Client: Two sequences are on the table. The first is the target, the NAD-binding domain-containing protein of the 3-hydroxyacyl-CoA dehydrogenase family from a Marinimicrobia bacterium, possibly just one domain of it: MGMEIKKVAVLGTGVMGSQIAAHLTNAGIKVFAFDMTQEVASEGLENCKKLKPSPYYNFKSSDLITACNYSDHLDRIKECDWVVEVISERLDWKQELYKKIIPYISDDCIVTSNTSGISLQNLSKGLPEDFLNKFFITHFFNPPRYMKLVEIISSDKTNMKLVEIMDYFLTDIL
The second is the 81-residue minibinder that serves as the first working design: RFKRITFEEEDGERVTFLIPASARSASLLAALDEAREELRNLLPGAEFVEDDDGDLSARRATKAQRRRVRAILLRIVERHQ

The two are predicted to dock like this:
């Protein structure tokens, strides 16, 4: 099973998304960090480097992050083992994004939302069953590097083998 | 000893709070273990069990009870950073 997480798409480069990207690079993971424009993505990543305490063990690991945008770079998602959505807490915006990325999700890719306030049931409405099998919640607490608790929320539609892969990654790799 | 707590909810959702290995200092793990009775006392009416690996699960807990457990876990993690 080619189920190792080595490349991750982080969707959203706000405070949480940019820190999750940094946190992943601390473990040697390559990250494609997405926002509405290249400039917004790059700005979010630069703001992250200014945070105190630092999200990075070493700023050189930021070389593992490629800034992307939703207009030009959705093809990069085909390379990813995990897509984590970290955009604004608007149900309609999240669902629109999921529909946009579905054509690029590989068969073995895990998809999660970092939502704290929207139920998995509501996120899932109207989405294809094949997507829902890969879809659940992984909620990091701010700041991800230092708040050492992670929440995983799955449903009875979720493929539990993918949840086990994520649990292992979050527990033993990250 | 325990590194995760799993809640199995009536609506079919499964919620797991986990502690990454990179975060598992001896002091944090000891504090989590000492908190087991406090966590159990937050779950009246729920079935709270420990599995063979030392991980915890709760069945029939309410969402409010789960939120209280989350708050306790966050407090412990913050204190042992």
């Amino acid at each position: 099973m080619g189920m190792e997480i080595k490349k991750v798409a982080v969707l959203g480069t706000g405070v949480m998304g940019s820190q999750i990207a940094a946190h992943l690079t601390n473990a040697g993971i390559k990250v494609f960090a997405f926002d509405m424009t290249q400039e917004v993505a790059s700005e979010g990543l630069e703001n992250c480097k200014k945070l105190k305490p630092s999200p990075y063990y070493n700023f050189k690991s930021s070389d593992l992050i490629t800034a992307c945008n939703y207009s030009d770079h959705l093809d990069r998602i085909k390379e990813c083992d995990w897509v984590v959505e970290v955009i604004s807490e608007r149900l309609d915006w999240k669902q629109e994004l999921y529909k946009k990325i579905i054509p690029y999700i590989s068969d073995d890719c895990i998809v999660t939302s970092n939502t704290s306030g929207i139920s998995l049931q509501n996120l899932s409405k109207g989405l294809p069953e094949d997507f829902l099998n890969k879809f659940f919640i992984t909620h990091f607490f701010n700041p991800p590097r230092y708040m050492k608790l992670v929440e995983i929320i799955s449903s009875d539609k979720t493929n539990m083998k993918l949840v086990e892969i994520m649990d292992y990654f979050l527990t033993d790799i990250l | 000893r325990f590194k995760r707590i799993t809640f199995e909810e009536e609506d079919g959702e499964r919620v797991t709070f986990l502690i990454p290995a990179s975060a598992r200092s001896a002091s944090l793990l000891a504090a989590l273990d000492e908190a087991r009775e406090e966590l159990r006392n937050l779950l009246p009416g729920a079935e709270f069990v420990e599995d063979d690996d030392g991980d915890l699960s709760a069945r029939r807990a309410t969402k409010a009870q789960r939120r209280r457990v989350r708050a306790i876990l966050l407090r412990i993690v913050e204190r042992h950073q």
Where do they meet?

Consultant: Mostly along a target strand, residues 149 to 154, and a nearby target helix that includes Asp167, Leu170 and Thr171. Target loop residues 140 to 148 complete the site. The binder lays its second strand along the target's strand, with backbone hydrogen bonds from Arg14, Thr16 and Leu18 to the target's Ser154, Ile152 and Val150. Its second helix brings Arg70, Leu73, Leu74 and Val77 to the target's Phe141, Met147, Leu149 and Glu151. All of this, including every effect on binding discussed below, comes from structure prediction and not from a laboratory test.

Client: Start on that strand. If the binder carried arginine 14 to valine, would its binding to the target get stronger?

Consultant: No, predicted binding would stay about the same, so the working design keeps Arg14. The contact here is a backbone hydrogen bond to the target's Ser154, and valine keeps it. Since the arginine side chain makes no steady contact of its own, losing its charge probably costs little.

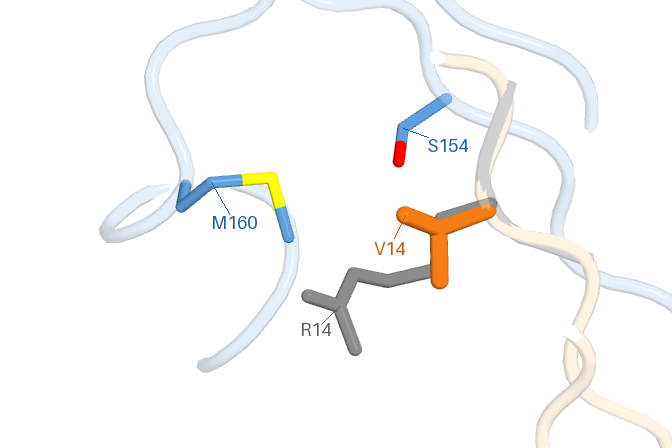
Arginine 14 to valine beside the target's Ser154 and Met160, with the old side chain in gray, the new one in orange and the target's residues in blue. Throughout, dashed lines are the polar contacts of just the one model drawn; only those that persist from model to model count as bonds in the text.

Client: Now a triple mutant: valine 15 to tryptophan on the strand, with arginine 70 to isoleucine and leucine 74 to phenylalanine on the second helix. How would these change the interaction with the target?

Consultant: They would weaken it, according to the model, and none is kept. Val15 touches the target's Glu151 and Ile153, while Trp15 keeps only Ile153. Arg70 forms a salt bridge with Glu151 and lies against Phe141; Ile70 has no steady contact. Phe74 still reaches Phe141 and Met147 but loses Leu149. An uncharged isoleucine cannot replace the salt bridge, which may be part of the cost, though the three replacements can't be separated.

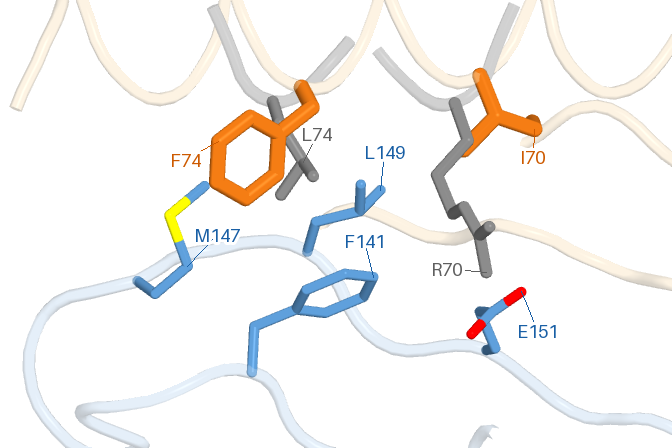
Leucine 74 to phenylalanine and arginine 70 to isoleucine, near the target's Phe141, Met147, Leu149 and Glu151.

Client: Following isoleucine 72 to methionine, also on the second helix, how does the binder compare with the working design?

Consultant: It is predicted to bind comparably, and Ile72 stays. Neither side chain makes steady contact with the target. Swapping one nonpolar residue for another away from the interface would be expected to matter little.

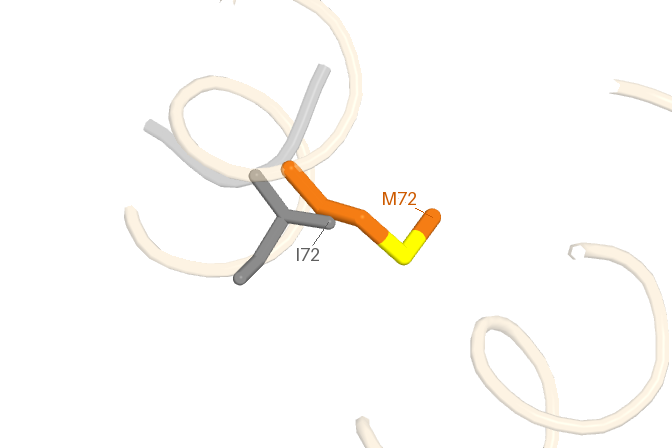
Isoleucine 72 to methionine, with no target residue close enough to be drawn.

Client: Back to the strand. Would valine 15 to glutamate, on its own, make binding stronger?

Consultant: No, it would weaken instead, by the model's estimate, and Val15 remains. The glutamate still lies against the target's Glu151 and Ile153, and the binder's Phe17 even gains contact with Leu149. But the new side chain brings a negative charge close to Glu151, which is also negative. That repulsion is a likely reason for the loss.

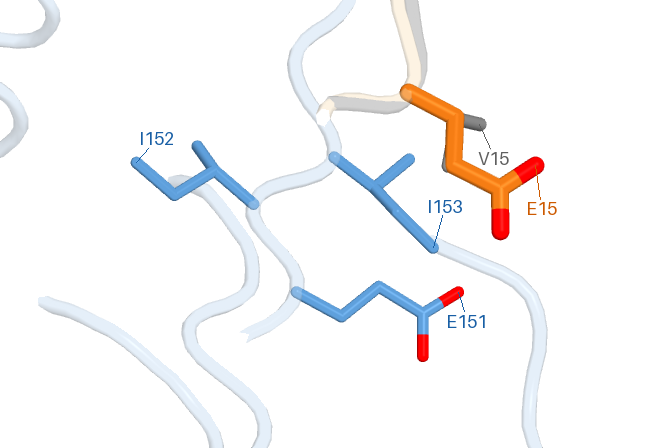
Valine 15 to glutamate, facing the target's Glu151, Ile152 and Ile153.

Client: Next, three replacements together: glutamate 13 to methionine and arginine 14 to valine on the strand, and arginine 24 to glutamine in a loop. What would they do to the interaction?

Consultant: They would strengthen it, the prediction says, and all three carry forward. The contacts barely show why. Glu13 only grazes the target, and Met13 does the same near Ile153, Ser154 and Ser155. Val14 keeps the backbone bond to Ser154. Arg24 sits loosely by Thr171 and Asp172, and Gln24 has no steady contact at this stage. Valine 14 alone made no real difference earlier, so the gain probably depends on one or both of the others, or on the combination.

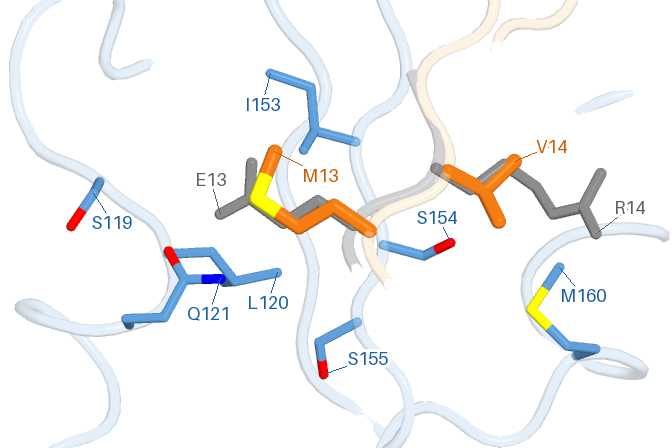
Glutamate 13 to methionine and arginine 14 to valine, near the target's Ser119, Leu120, Gln121, Ile153, Ser154, Ser155 and Met160.

Client: With Met13, Val14 and Gln24 in place, how does the binder compare with the working design following valine 77 to tryptophan, on the second helix?

Consultant: It is predicted to bind far worse, so Val77 stays. Val77 rests on the target's Met147. Trp77 does too, and its side chain adds a hydrogen bond to that residue's backbone. Elsewhere, though, Leu18 loses Asp167, Ala21 loses its backbone bond to Thr171 and Leu73 loses Leu149. Tryptophan is much larger than valine, and its bulk may be disturbing the neighboring contacts.

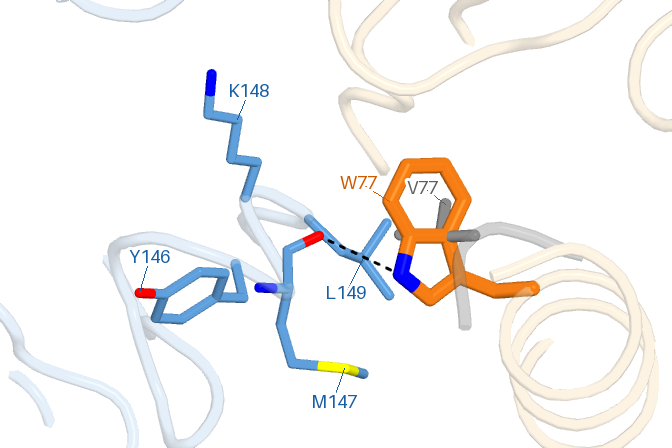
Valine 77 to tryptophan among the target's Tyr146, Met147, Lys148 and Leu149.

Client: One residue along that helix, would glutamate 78 to glutamine make binding stronger?

Consultant: No, it would be expected to stay about the same, and Glu78 is retained. Both side chains lie against the target's Met147, although Val77 loses its own contact there. Glutamine is close to glutamate in size, and Met147 is uncharged, so the missing charge probably matters little.

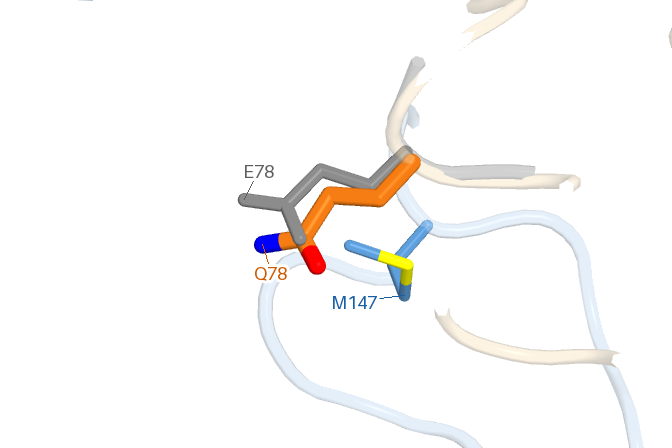
Glutamate 78 to glutamine, beside the target's Met147.

Client: Now the loop after the strand. How would proline 20 to lysine change the interaction with the target?

Consultant: It would strengthen it, on the model's reckoning, and Lys20 joins the working design. Pro20 touches only the target's Lys148. The Lys20 side chain hydrogen-bonds to the backbone of Pro144, Arg145 and Met147, its own backbone bonds to Lys148, and it also lies against Val150 and Leu174. Nearby, Lys3 gains a salt bridge with Asp172. A long, polar side chain that can reach several backbone groups is a plausible reason for the gain, with no other replacement to share the credit.

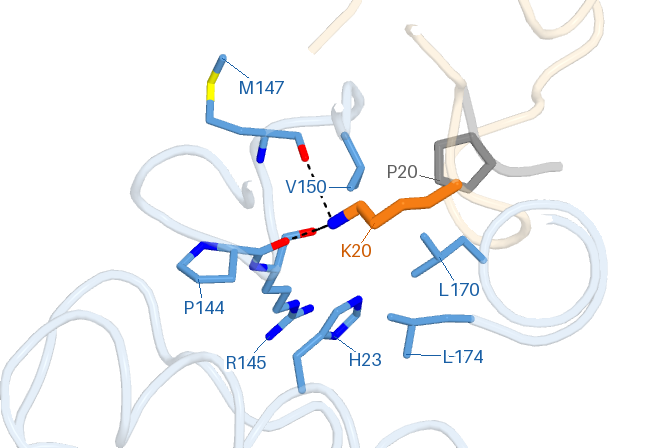
Proline 20 to lysine, surrounded by the target's His23, Pro144, Arg145, Met147, Val150, Leu170 and Leu174.

Client: Following lysine 3 to arginine, glycine 12 to phenylalanine and glutamine 24 to methionine, how does the mutant compare with that design?

Consultant: It is predicted to bind far worse, and none of the three is adopted. Arg3 keeps the salt bridge with the target's Asp172 but loses contact with Thr171. Phe12 lies against Asp156 in place of Gly12's backbone bond to it. Gln24's side chain had come to hydrogen-bond to the backbone of Thr171, and Met24 has no steady contact. Methionine's nonpolar side chain can't make that bond, which may contribute, but the trial doesn't single out a culprit.

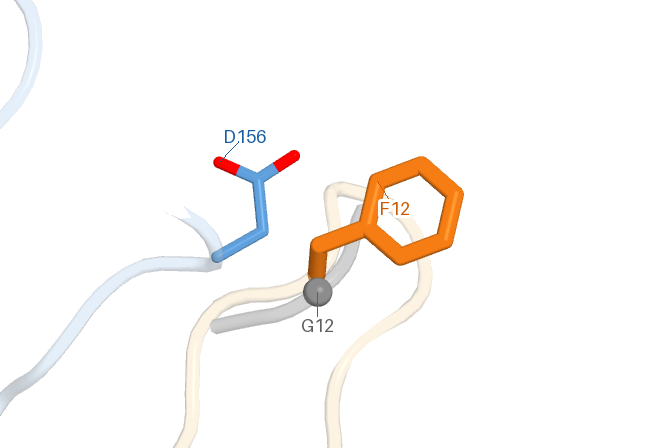
Glycine 12 to phenylalanine, next to the target's Asp156.

Client: Suppose the binder carried phenylalanine 17 to tyrosine and isoleucine 19 to phenylalanine on the strand, plus serine 22 to glycine in the loop. Would it bind more strongly?

Consultant: No, the model expects weaker binding, and the working design is unchanged. Tyr17 keeps its contact with the target's Glu151, adds a hydrogen bond to it and reaches Leu149. Phe19 gains contact with Lys148 and Leu149. Gly22, however, only grazes Lys148 and Leu174, whereas Ser22 hydrogen-bonds to Leu174 through both its backbone and its side chain. Lys3 also loses its salt bridge with Asp172. Glycine has no side chain to bond with, a possible factor, but the three effects remain mixed.

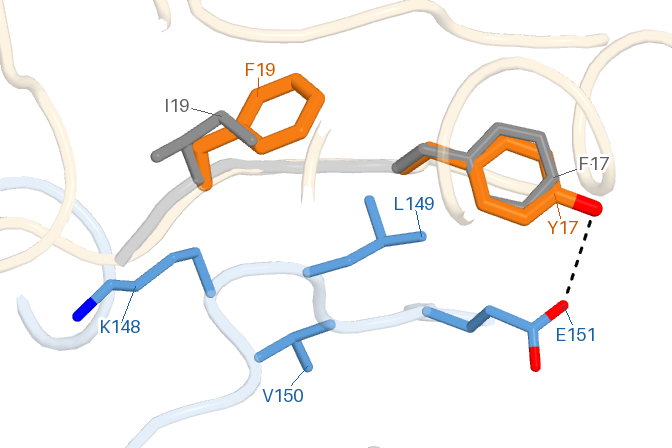
Phenylalanine 17 to tyrosine and isoleucine 19 to phenylalanine, near the target's Lys148, Leu149, Val150 and Glu151.

Client: Then take position 22 alone. What would serine 22 to valine do to the interaction?

Consultant: It would weaken it, by prediction, so Ser22 stays. Val22 has no steady contact, and both hydrogen bonds to the target's Leu174 disappear. Lys3 loses Thr171, Arg4 loses its packing against Asp167, and Gly12 loses its backbone bond to Asp156. Valine's nonpolar side chain cannot replace serine's hydrogen bond, which probably accounts for part of the loss.

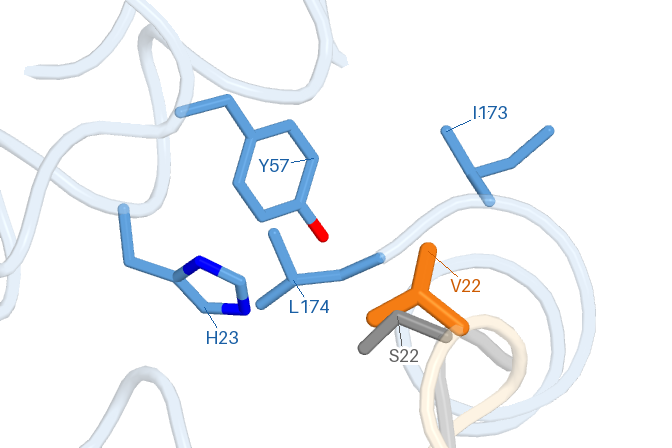
Serine 22 to valine, near the target's His23, Tyr57, Ile173 and Leu174.

Client: Following leucine 18 to phenylalanine, in the middle of the interface strand, how does the binder compare?

Consultant: It is predicted to bind far worse, and Leu18 is kept. Leu18 touches the target's Val150, Ile152, Asp167, Leu170 and Thr171. Phe18 retains the backbone bond to Val150 but loses side-chain contact with both Val150 and Leu170. The larger aromatic ring may simply fit poorly between strand and helix.

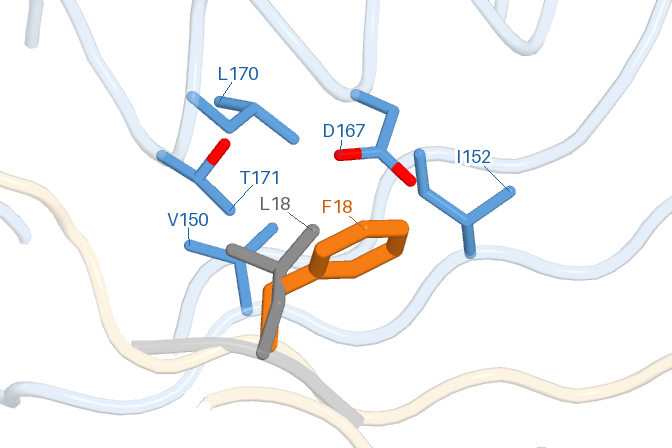
Leucine 18 to phenylalanine, among the target's Val150, Ile152, Asp167, Leu170 and Thr171.

Client: Return to position 20. Would lysine 20 to methionine make binding stronger?

Consultant: No, the prediction is that it would weaken greatly, and Lys20 remains. Met20 keeps the backbone bond to the target's Lys148 and even adds contact with His23 and Phe140. What goes are the side-chain hydrogen bonds to the backbone of Pro144, Arg145 and Met147, along with Lys3's salt bridge to Asp172. Methionine is long but nonpolar, so it can fill space here without replacing those bonds, a likely reason for the drop.

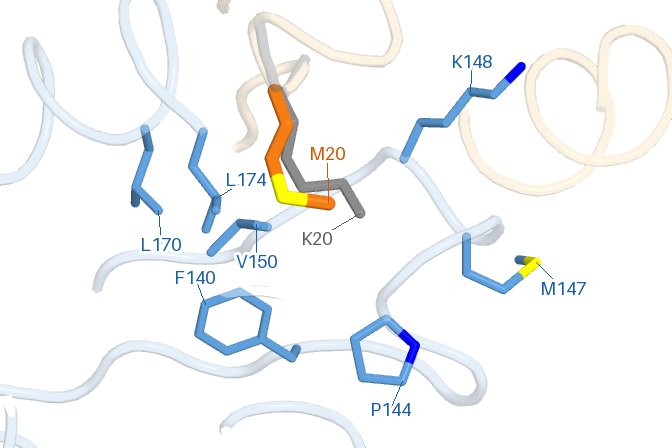
Lysine 20 to methionine, near the target's Phe140, Pro144, Met147, Lys148, Val150, Leu170 and Leu174.

Client: Another triple: valine 14 to methionine, phenylalanine 17 to asparagine and alanine 21 to methionine. How would they change the interaction?

Consultant: They would weaken it greatly, in the model's view, and all three are dropped. Met14 keeps the backbone bond to the target's Ser154. Asn17 hydrogen-bonds to Glu151 and touches Leu149. Ala21 sits snugly against residues 171 to 174; Met21 holds only Thr171 and Asp172, and its backbone bond shifts from Leu170 to Thr171. Methionine's extra size may be unwelcome in that close fit, but the trial can't assign the blame.

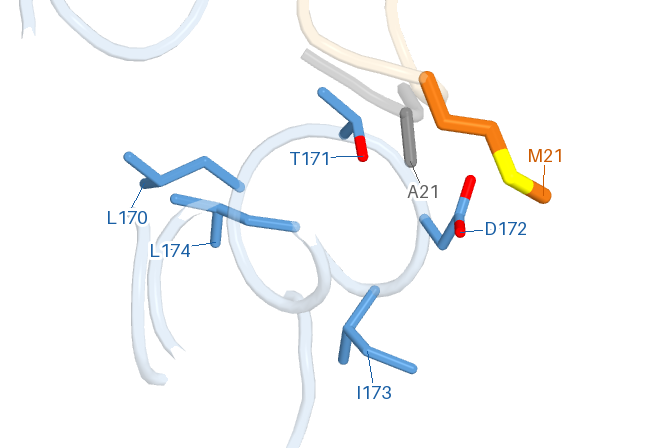
Alanine 21 to methionine, against the target's Leu170, Thr171, Asp172, Ile173 and Leu174.

Client: How does the binder compare following alanine 23 to valine in the loop, with arginine 70 to phenylalanine and leucine 73 to lysine on the second helix?

Consultant: It is predicted to bind far worse, so the original residues stay. Ala23 touches the target's Lys148, Arg70 pairs with Glu151 and lies against Phe141, and Leu73 covers Leu149. The model can't place any of the three new side chains reliably, so their contacts can't be described. Phenylalanine does remove the charge opposite Glu151, and lysine puts one beside nonpolar Leu149. Either could hurt, though neither is tested alone.

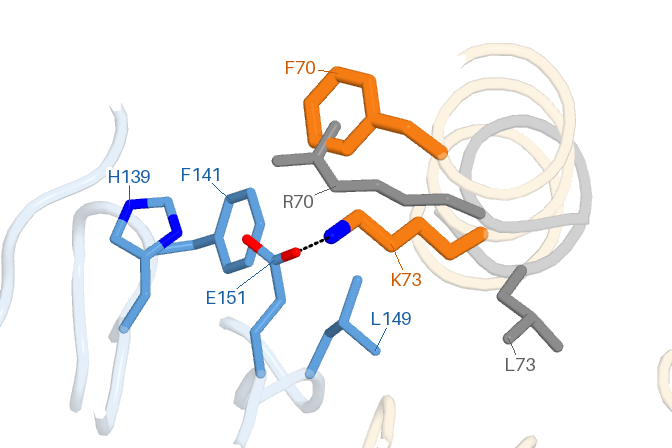
Arginine 70 to phenylalanine and leucine 73 to lysine, near the target's His139, Phe141, Leu149 and Glu151.

Client: Since lysine sits at 20, would isoleucine 19 to lysine make binding stronger still?

Consultant: No, it would be much weaker, as modelled, and Ile19 stays. Ile19 only grazes the target, whereas Lys19 hydrogen-bonds through its side chain to the backbone of Pro144 and Met147 and through its backbone to Lys148. Yet Lys3 loses Thr171, Arg4 loses its packing on Asp167 and Leu18 loses Val150. The new bonds go to places Lys20 already reaches, so they may add little. The contacts don't fully explain so large a drop.

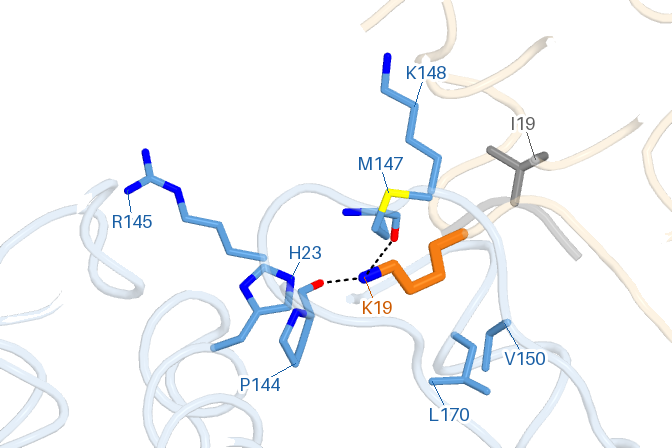
Isoleucine 19 to lysine, near the target's His23, Pro144, Arg145, Met147, Lys148, Val150 and Leu170.

Client: Position 18 again, with something smaller. How would leucine 18 to threonine change the interaction?

Consultant: It likely wouldn't change it, the model suggests, and Leu18 is retained. Thr18 keeps the backbone bond to the target's Val150 and its contacts with Val150, Leu170 and Thr171, while losing Ile152 and Asp167. Unlike phenylalanine, threonine is no bulkier than leucine, which may be why this position accepts it.

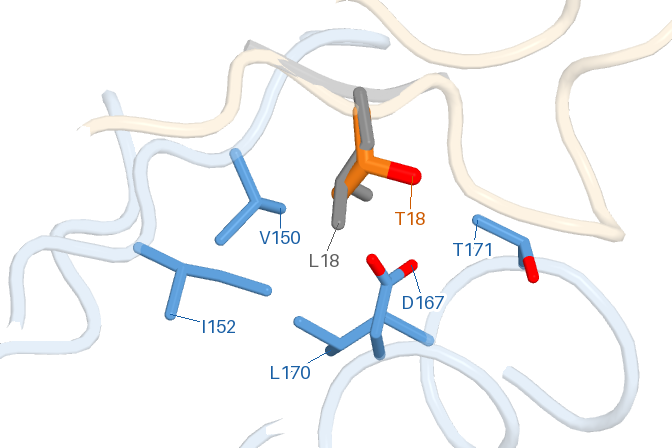
Leucine 18 to threonine, among the target's Val150, Ile152, Asp167, Leu170 and Thr171.

Client: And following glycine 12 to tyrosine, near the start of the strand?

Consultant: The binder is predicted to bind comparably, and Gly12 stays. Tyr12 gives up the backbone bond to the target's Asp156 but lies against that same residue. The larger contact surface may offset the lost bond. It also suggests that an aromatic residue here need not be harmful in itself, so the earlier failure with phenylalanine 12 may owe more to its companions.

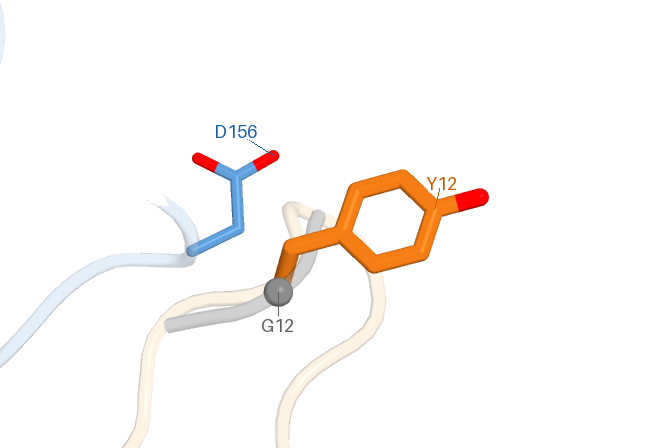
Glycine 12 to tyrosine, beside the target's Asp156.

Client: So where does the working design end up?

Consultant: It differs from the start by four replacements: glutamate 13 to methionine, arginine 14 to valine, proline 20 to lysine and arginine 24 to glutamine. It is predicted to bind better than the start, and this is its sequence: RFKRITFEEEDGMVVTFLIKASAQSASLLAALDEAREELRNLLPGAEFVEDDDGDLSARRATKAQRRRVRAILLRIVERHQ

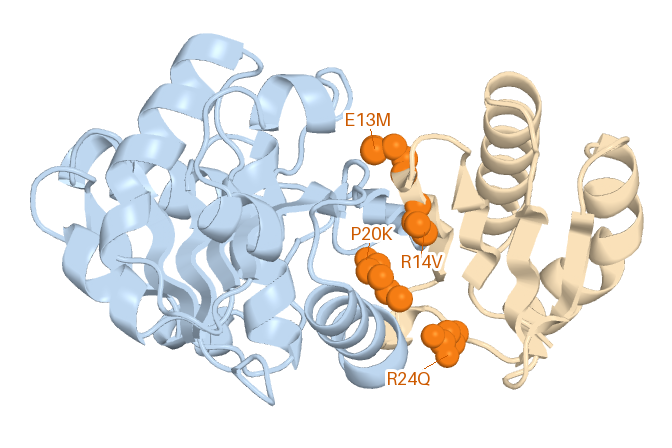
The whole final complex, with the target in pale blue, the binder in pale orange and the side chains that differ from the start as orange spheres.

Client: What, then, does this target want from a binder?

Consultant: The predictions favor a strand whose backbone pairs with the target's Ser154, Ile152 and Val150, as residues 14, 16 and 18 do. Position 18 suits a side chain no bulkier than leucine: threonine is tolerated, phenylalanine is not. At 15, small and nonpolar looks best, because glutamate meets the target's Glu151; tryptophan failed only in company, so it is less certain.

The clearest lesson is at position 20. Lysine, whose side chain bonds to the backbone of the target's loop, beats both proline and methionine. Moving a second lysine to 19 doesn't extend the benefit. Position 22 wants serine's hydrogen bonds to Leu174, since valine alone weakens the predicted binding. Alanine at 21 and glutamine at 24 make sensible contacts, but their replacements were tried only in groups.

On the second helix, a positive residue at 70 matches Glu151, and nonpolar residues at 73 and 74 cover Leu149 and Phe141, though the evidence there also comes from combined replacements. Position 77 should stay modest in size, as tryptophan is strongly disfavored. The things to avoid are negative charge near Glu151, bulk at 18 or 77, and trading a polar side chain that bonds to the target for a nonpolar one. An added contact isn't enough by itself: several mutants gained one and were still predicted to bind worse.